Side-chain replacements in a nanobody against the penicillinase repressor

The target was the penicillinase repressor from Actinomycetota.

Target sequence: MARVRGFGELEANIMDRLWNRDPETDATVRDIFDQLSVERHIAYTTVMSTMDNLHGKGWLSRERDGKAYRYRPTMTREQHSARLMLEALSGGGRSEAVLSHFVAQIDAAESADLRAALRRLARKSSRK

Starting nanobody, numbered sequentially along the chain: EVQLVESGGGLVQAGGSLRLSCVASGIRFGLGPMAWYRQPPGNERDWVATILFDGSKYADSVKGRFTVSRDNAKNTLYLQMNSLEPEDTATYYCWDIYKEIWGQGTLVTVSS

A model of the two together, with the target as the first chain:
Amino acid sequence: MARVRGFGELEANIMDRLWNRDPETDATVRDIFDQLSVERHIAYTTVMSTMDNLHGKGWLSRERDGKAYRYRPTMTREQHSARLMLEALSGGGRSEAVLSHFVAQIDAAESADLRAALRRLARKSSRK
Amino acid sequence: EVQLVESGGGLVQAGGSLRLSCVASGIRFGLGPMAWYRQPPGNERDWVATILFDGSKYADSVKGRFTVSRDNAKNTLYLQMNSLEPEDTATYYCWDIYKEIWGQGTLVTVSS
Repeated sequence: MARVRGFGELEANIMDRLWNRDPETDATVRDIFDQLSVERHIAYTTVMSTMDNLHGKGWLSRERDGKAYRYRPTMTREQHSARLMLEALSGGGRSEAVLSHFVAQIDAAESADLRAALRRLARKSSRK
Repeated sequence: EVQLVESGGGLVQAGGSLRLSCVASGIRFGLGPMAWYRQPPGNERDWVATILFDGSKYADSVKGRFTVSRDNAKNTLYLQMNSLEPEDTATYYCWDIYKEIWGQGTLVTVSS
């Protein structure tokens, strides 16, 4: 069985906003609240508590900057997506069979990306 | 059952070094993301470092002094702490992000 770590709706929206930012920048609760408030009715304190919870669960790092915490993701969107794929593979039965079904369902661009990634890995590990 | 057990804490003078270990039983770390947190006396638990498949991240307060690593053969996560300061005094915990498992903690005391 694939082990998928699900975010609640607000958690997912917050992570999406943080993942869409420049990786070198961080964000305050105010920054995220201002972005979310454009699209939905939400309380500042709800955004604050959700970001604090995400920090406590390891999804965000934070540093105190005088008045407020500044948050950033501990993992990129791609790192998170890759981990979810690995969890699905590990929990989903025989890995050979899971991979066979996976590759049968991907498109040509994804297949090309996968082949390229595998070639890079093979070059790196050939010396061992 | 599934457990994470930290060890290696103790009393050390400022400027000293310690290496913490976190050993898993009942699960295998593999290449999954793991983190170190610390809880100073009377304060909340705060992030220290995260190890990923392809790199590591550190809190600004420990960057350059602490190094996180792992040995998958021993199913062990490490935190090498150098140039310790009194402000590093805390109980240190390892955390498995995706499995949501905490260790029981190991106390580090840095005397001035």

All structures and outcomes here were computed, not measured.

The first step changed the binder's Lys57 to Phe in CDR2, and predicted affinity fell sharply. The lysine had hydrogen-bonded to the backbone of target Pro73 and Thr74 while lying against Thr74. A phenyl ring cannot donate such bonds, which probably explains why the model found no reliable binding mode.

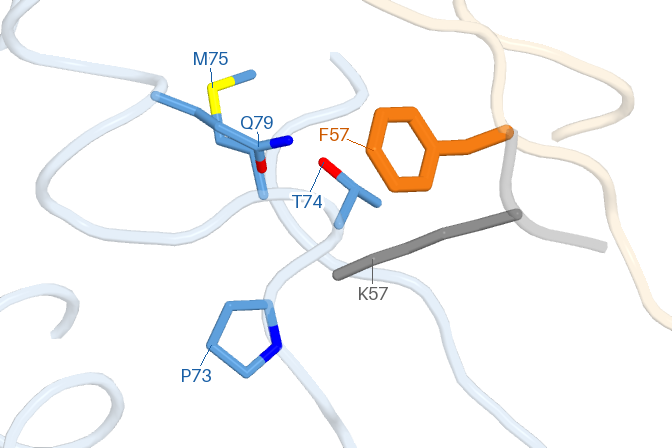
Lys57 to Phe near target Pro73, Thr74 and Met75, with the old side chain gray, the new one orange and target residues blue. These views use one predicted model apiece and draw its polar contacts as dashes; the text follows the consensus of the predictions, so the two can differ.

Under Leu31 to Val (CDR1), Asp54 to Ile (CDR2) and Trp95 to Phe (CDR3), the modelled interface became much weaker, with no dependable pose. Leu31 had only grazed target Arg83, but Asp54 had hydrogen-bonded to target Gln79, and Trp95 to the backbone of target Lys57. Neither Ile nor Phe has a polar group to take over.

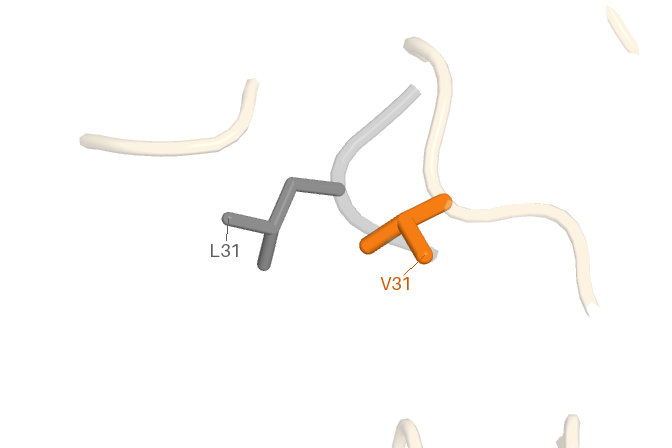
Leu31 to Val, overlaid on the parent's pose, with no target residue close enough to draw.

With Pro33 to Asp (CDR1) and Thr50 to Leu (CDR2), predicted binding appeared greatly diminished. Pro33 had rested against target Met75 and Arg83, while Thr50 just reached target Thr74. A charge beside methionine or extra bulk at 50 could have left the complex so poorly defined.

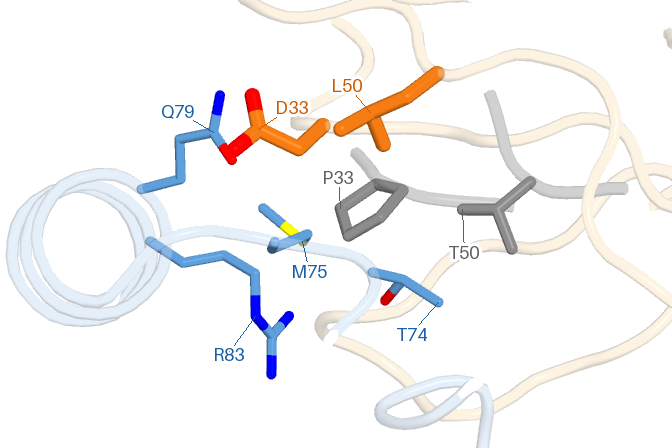
Pro33 to Asp and Thr50 to Leu near target Thr74, Met75 and Arg83.

I read Thr50 to Asp plus Ile97 to Gln (CDR3) as a large predicted loss. Ile97 had sat against target Trp59 and Met75, a greasy patch that should suit an amide poorly. The variant could not be placed reliably, and the new charge near target Thr74 may also have contributed.

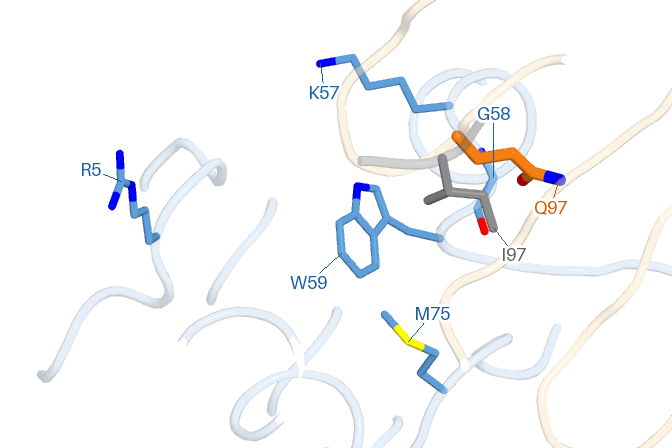
Ile97 to Gln near target Gly58, Trp59 and Met75.

Introducing Thr50 to Arg alone gave far looser predicted binding and an uncertain pose. Threonine's marginal contact with target Thr74 hardly explains that, so I suspect the site has little room for a long, charged side chain.

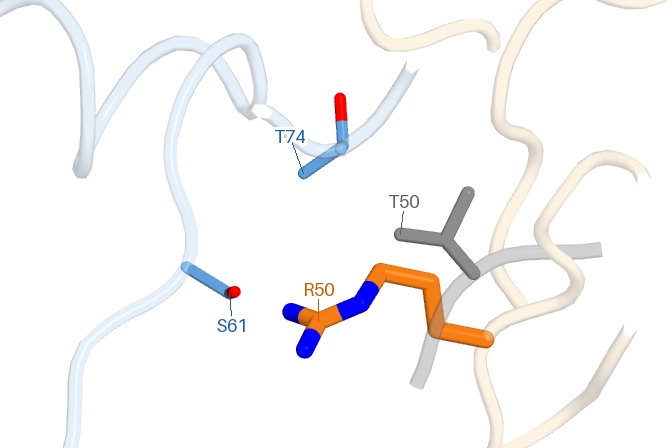
Thr50 to Arg near target Ser61 and Thr74.

Following Leu52 to Thr (CDR2) with Ile97 to Val and Glu100 to Asp (both CDR3), computed affinity dropped far below the parent's. Leu52 had leaned on target Met75, Ile97 on target Trp59 and Met75, and Glu100 had formed a salt bridge with target Arg5. Each replacement was shorter and may have lost reach, though no trustworthy structure emerged to check.

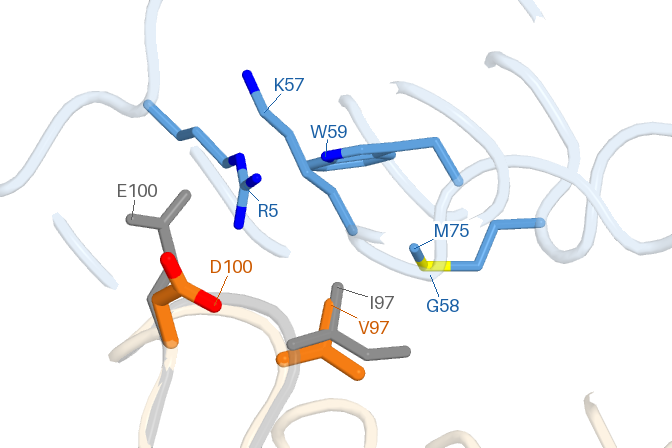
Ile97 to Val and Glu100 to Asp, overlaid on the parent's pose near target Arg5, Trp59 and Met75.

Under Leu31 to Trp, Ala59 to Lys (CDR2) and Ile97 to Asp, the predicted interface weakened greatly and the pose was unresolved. Leu31 and Ala59 had only skimmed target Arg83 and Glu63, respectively. Burying a carboxylate against target Trp59 and Met75 looked costly, but the added bulk elsewhere could also have mattered.

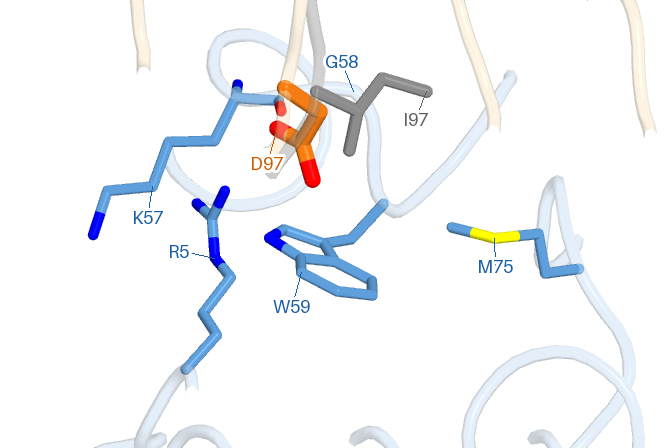
Ile97 to Asp, overlaid on the parent's pose near target Trp59 and Met75.

In the presence of Leu52 to Tyr, Lys57 to Leu and Lys99 to Arg (CDR3), modelled binding appeared much reduced, without a credible pose. Like Phe earlier, Leu could not supply the hydrogen bonds to target Pro73 and Thr74. Tyr may have crowded target Met75, while Arg kept the charge that had paired with target Glu87, close to the likewise positive Arg83.

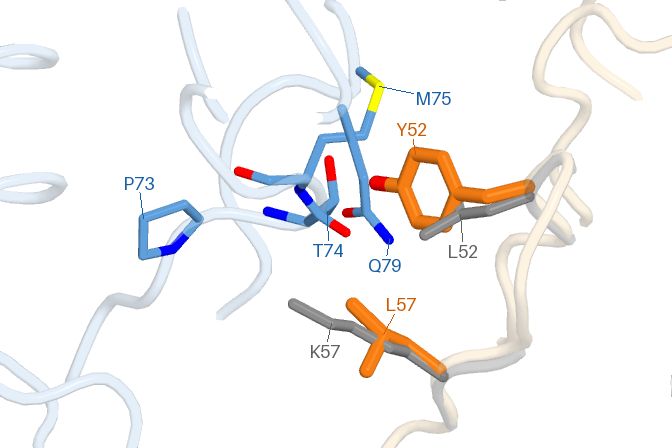
Lys57 to Leu and Leu52 to Tyr, overlaid on the parent's pose near target Pro73, Thr74 and Met75.

Trp95 to Pro with Glu100 to Tyr was a predicted loss. Proline lacks the ring that had packed on target Lys57 and bonded to its backbone, and tyrosine cannot form a salt bridge with target Arg5. Either could account for the doubtful pose.

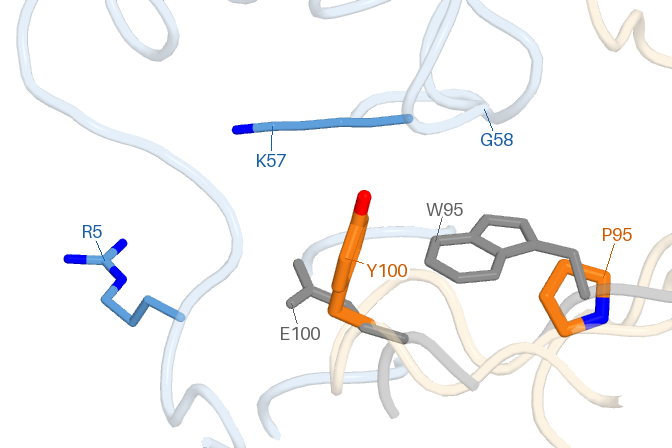
Glu100 to Tyr and Trp95 to Pro near target Arg5, Lys57 and Gly58.

Introducing Pro33 to Ala and Trp95 to Tyr gave tighter predicted binding, and this design became the parent. Tyr95, another aromatic donor, kept the packing and hydrogen bond at target Lys57. Ala33 merely brushed target Met75, and the binder's Lys57 lost its bond to the target's Thr74 backbone. These contacts do not explain the gain.

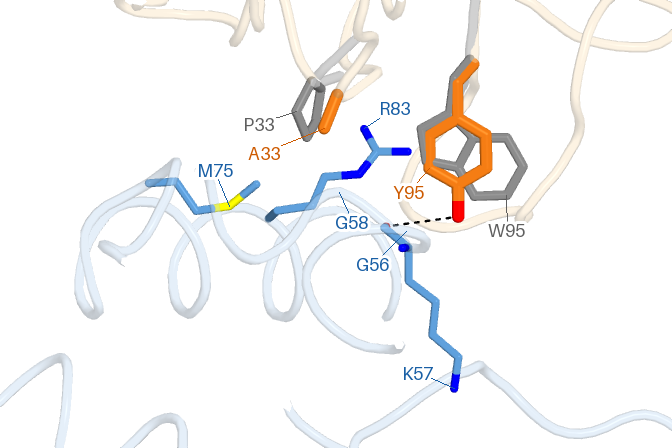
Trp95 to Tyr and Pro33 to Ala near target Lys57, Met75 and Arg83.

After Asp54 to Asn, Tyr98 to Trp (CDR3) and Glu100 to Thr, predicted affinity decreased steeply. Tyr98 had nestled among target Trp59, His80 and Arg83, hydrogen-bonding to His80, and a larger ring may not fit there. The other replacements removed negative charges facing target Gln79 and Arg5. No firm pose was available to separate these effects.

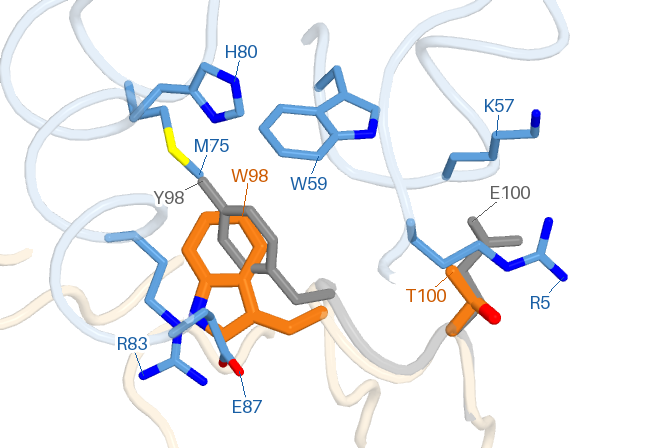
Tyr98 to Trp and Glu100 to Thr, overlaid on the parent's pose near target Arg5, Trp59, His80 and Arg83.

Under Leu31 to Arg, Ala33 to Gly and Leu52 to Tyr, the computed interface became far weaker and its arrangement unclear. In this parent, Leu31 packed on target Leu86 and hydrogen-bonded through its backbone to target Arg83, so Arg would bring like charges together. Gly may have loosened CDR1, and Tyr may have overfilled leucine's place against target Met75 and Gln79.

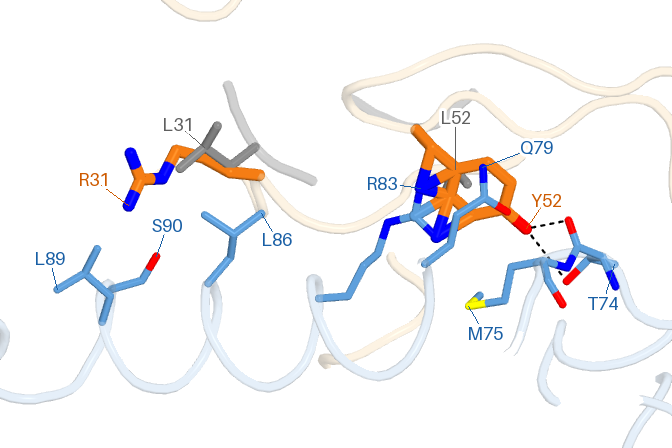
Leu52 to Tyr and Leu31 to Arg near target Met75, Gln79, Arg83 and Leu86.

With Tyr95 to Ile and Tyr98 to Asn, predicted binding appeared severely diminished, and the nanobody found no settled position. The rings had covered target Lys57, Trp59, His80 and Arg83. Ile offers no side-chain hydrogen bond and Asn little packing surface, which plausibly undermined CDR3's hold.

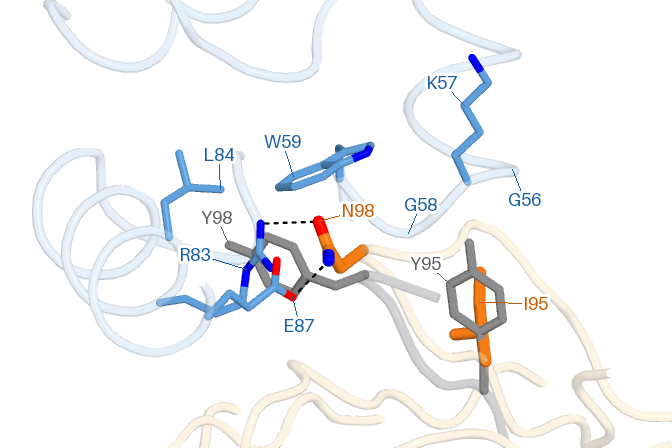
Tyr98 to Asn and Tyr95 to Ile near target Lys57, Trp59 and Arg83.

The binder's Ala59 to Val was a predicted gain and was carried forward. Alanine had scarcely reached target Glu63, whereas valine packed against it. Since this was the only replacement, the likely reason is that a compact branched side chain filled a small gap.

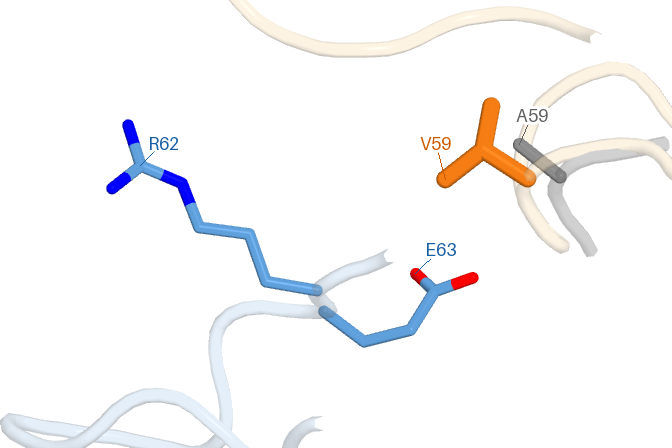
Ala59 to Val near target Arg62 and Glu63.

Introducing Asp54 to Glu and Tyr95 to Trp gave much looser predicted binding. Trp95 made the same kinds of contact with target Lys57 as tyrosine had, but the longer Glu54 lost the hydrogen bond to target Gln79 and hardly met it. That makes Glu54 a suspect, although restoring Trp also undid part of an earlier favorable pair.

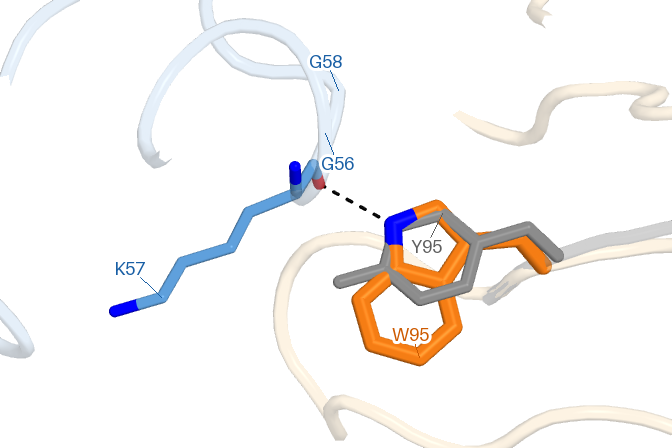
Tyr95 to Trp near target Gly56, Lys57 and Gly58.

Following Ala33 to Asn, Thr50 to Leu and Leu52 to Phe, modelled affinity fell heavily, leaving no convincing pose. Ala33 had lightly touched target Met75 and Arg83, Thr50 now rested on target Thr74, and Leu52 on target Met75 and Gln79. Each replacement added bulk around the same stretch, so crowding is a reasonable guess.

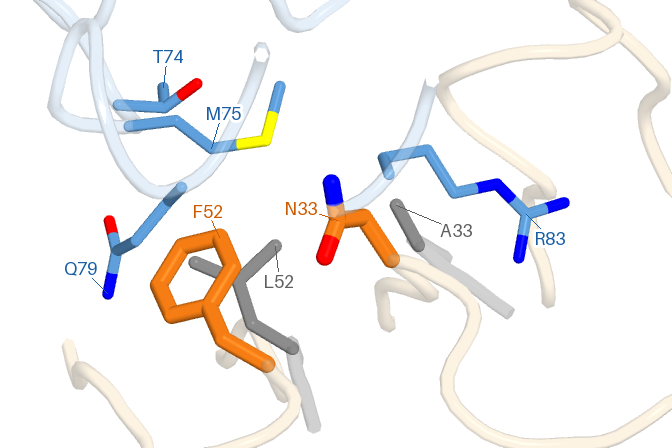
Leu52 to Phe and Ala33 to Asn near target Thr74, Met75, Gln79 and Arg83.

Under Arg28 to Asn, Leu31 to Ile and Gly32 to Ala, all in CDR1, the predicted interface became stronger, and the replacements were kept. Ile31 retained the backbone hydrogen bond to target Arg83 and added packing on Arg83 and Leu86. Asn28 grazed target Ser90, where arginine had made no lasting contact, and Ala32 stayed as marginal to target Arg83 as glycine had been. Better packing may have helped, but no replacement was tested alone.

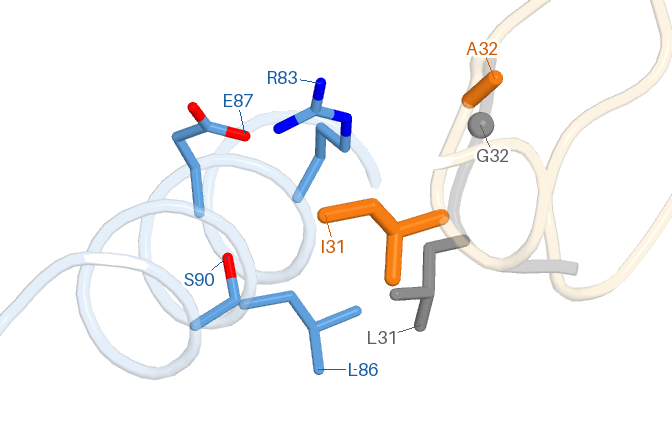
Leu31 to Ile and Gly32 to Ala near target Arg83, Leu86 and Ser90.

That design was the best overall, with a confidently modelled interface and far better predicted binding than the start. It carried Asn28, Ile31, Ala32, Ala33, Val59 and Tyr95.

Final sequence: EVQLVESGGGLVQAGGSLRLSCVASGINFGIAAMAWYRQPPGNERDWVATILFDGSKYVDSVKGRFTVSRDNAKNTLYLQMNSLEPEDTATYYCYDIYKEIWGQGTLVTVSS

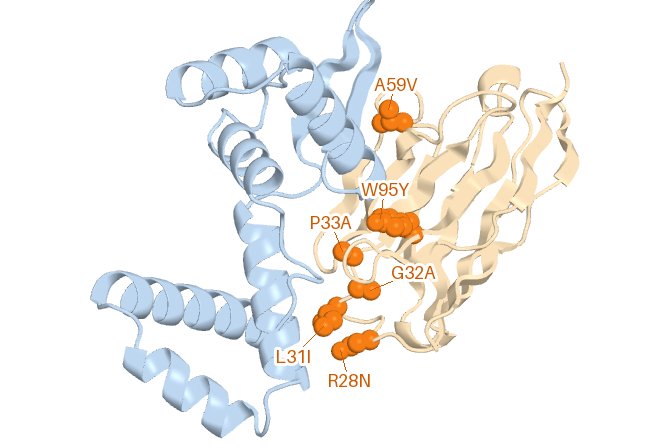
The final complex, with the target pale blue, the binder pale orange and side chains that differ from the start as orange spheres.

The predictions favor a binder that covers target Trp59 and Met75 with hydrophobic side chains like Ile97 and Leu52, plus Tyr98, which also bonds to target His80. They favor an aromatic donor at 95 for the target's Lys57 backbone, lysine at binder position 57 for the target's Pro73 backbone, and a short Asp54 for target Gln79. At the edges, the best design used branched aliphatics: Val59 against target Glu63, and Ile31 against target Arg83 and Leu86. Framework residues Tyr37, Glu44, Asp46 and Trp47 also carried the interface, around target His55 to Arg62, but were never varied.

The predictions argue against a hydrophobic residue at binder position 57 and a long, charged one at 50. Less certainly, since these came only in combinations, they disfavor aromatics at 52, polar residues at 97 and replacing Asp54 or Tyr98.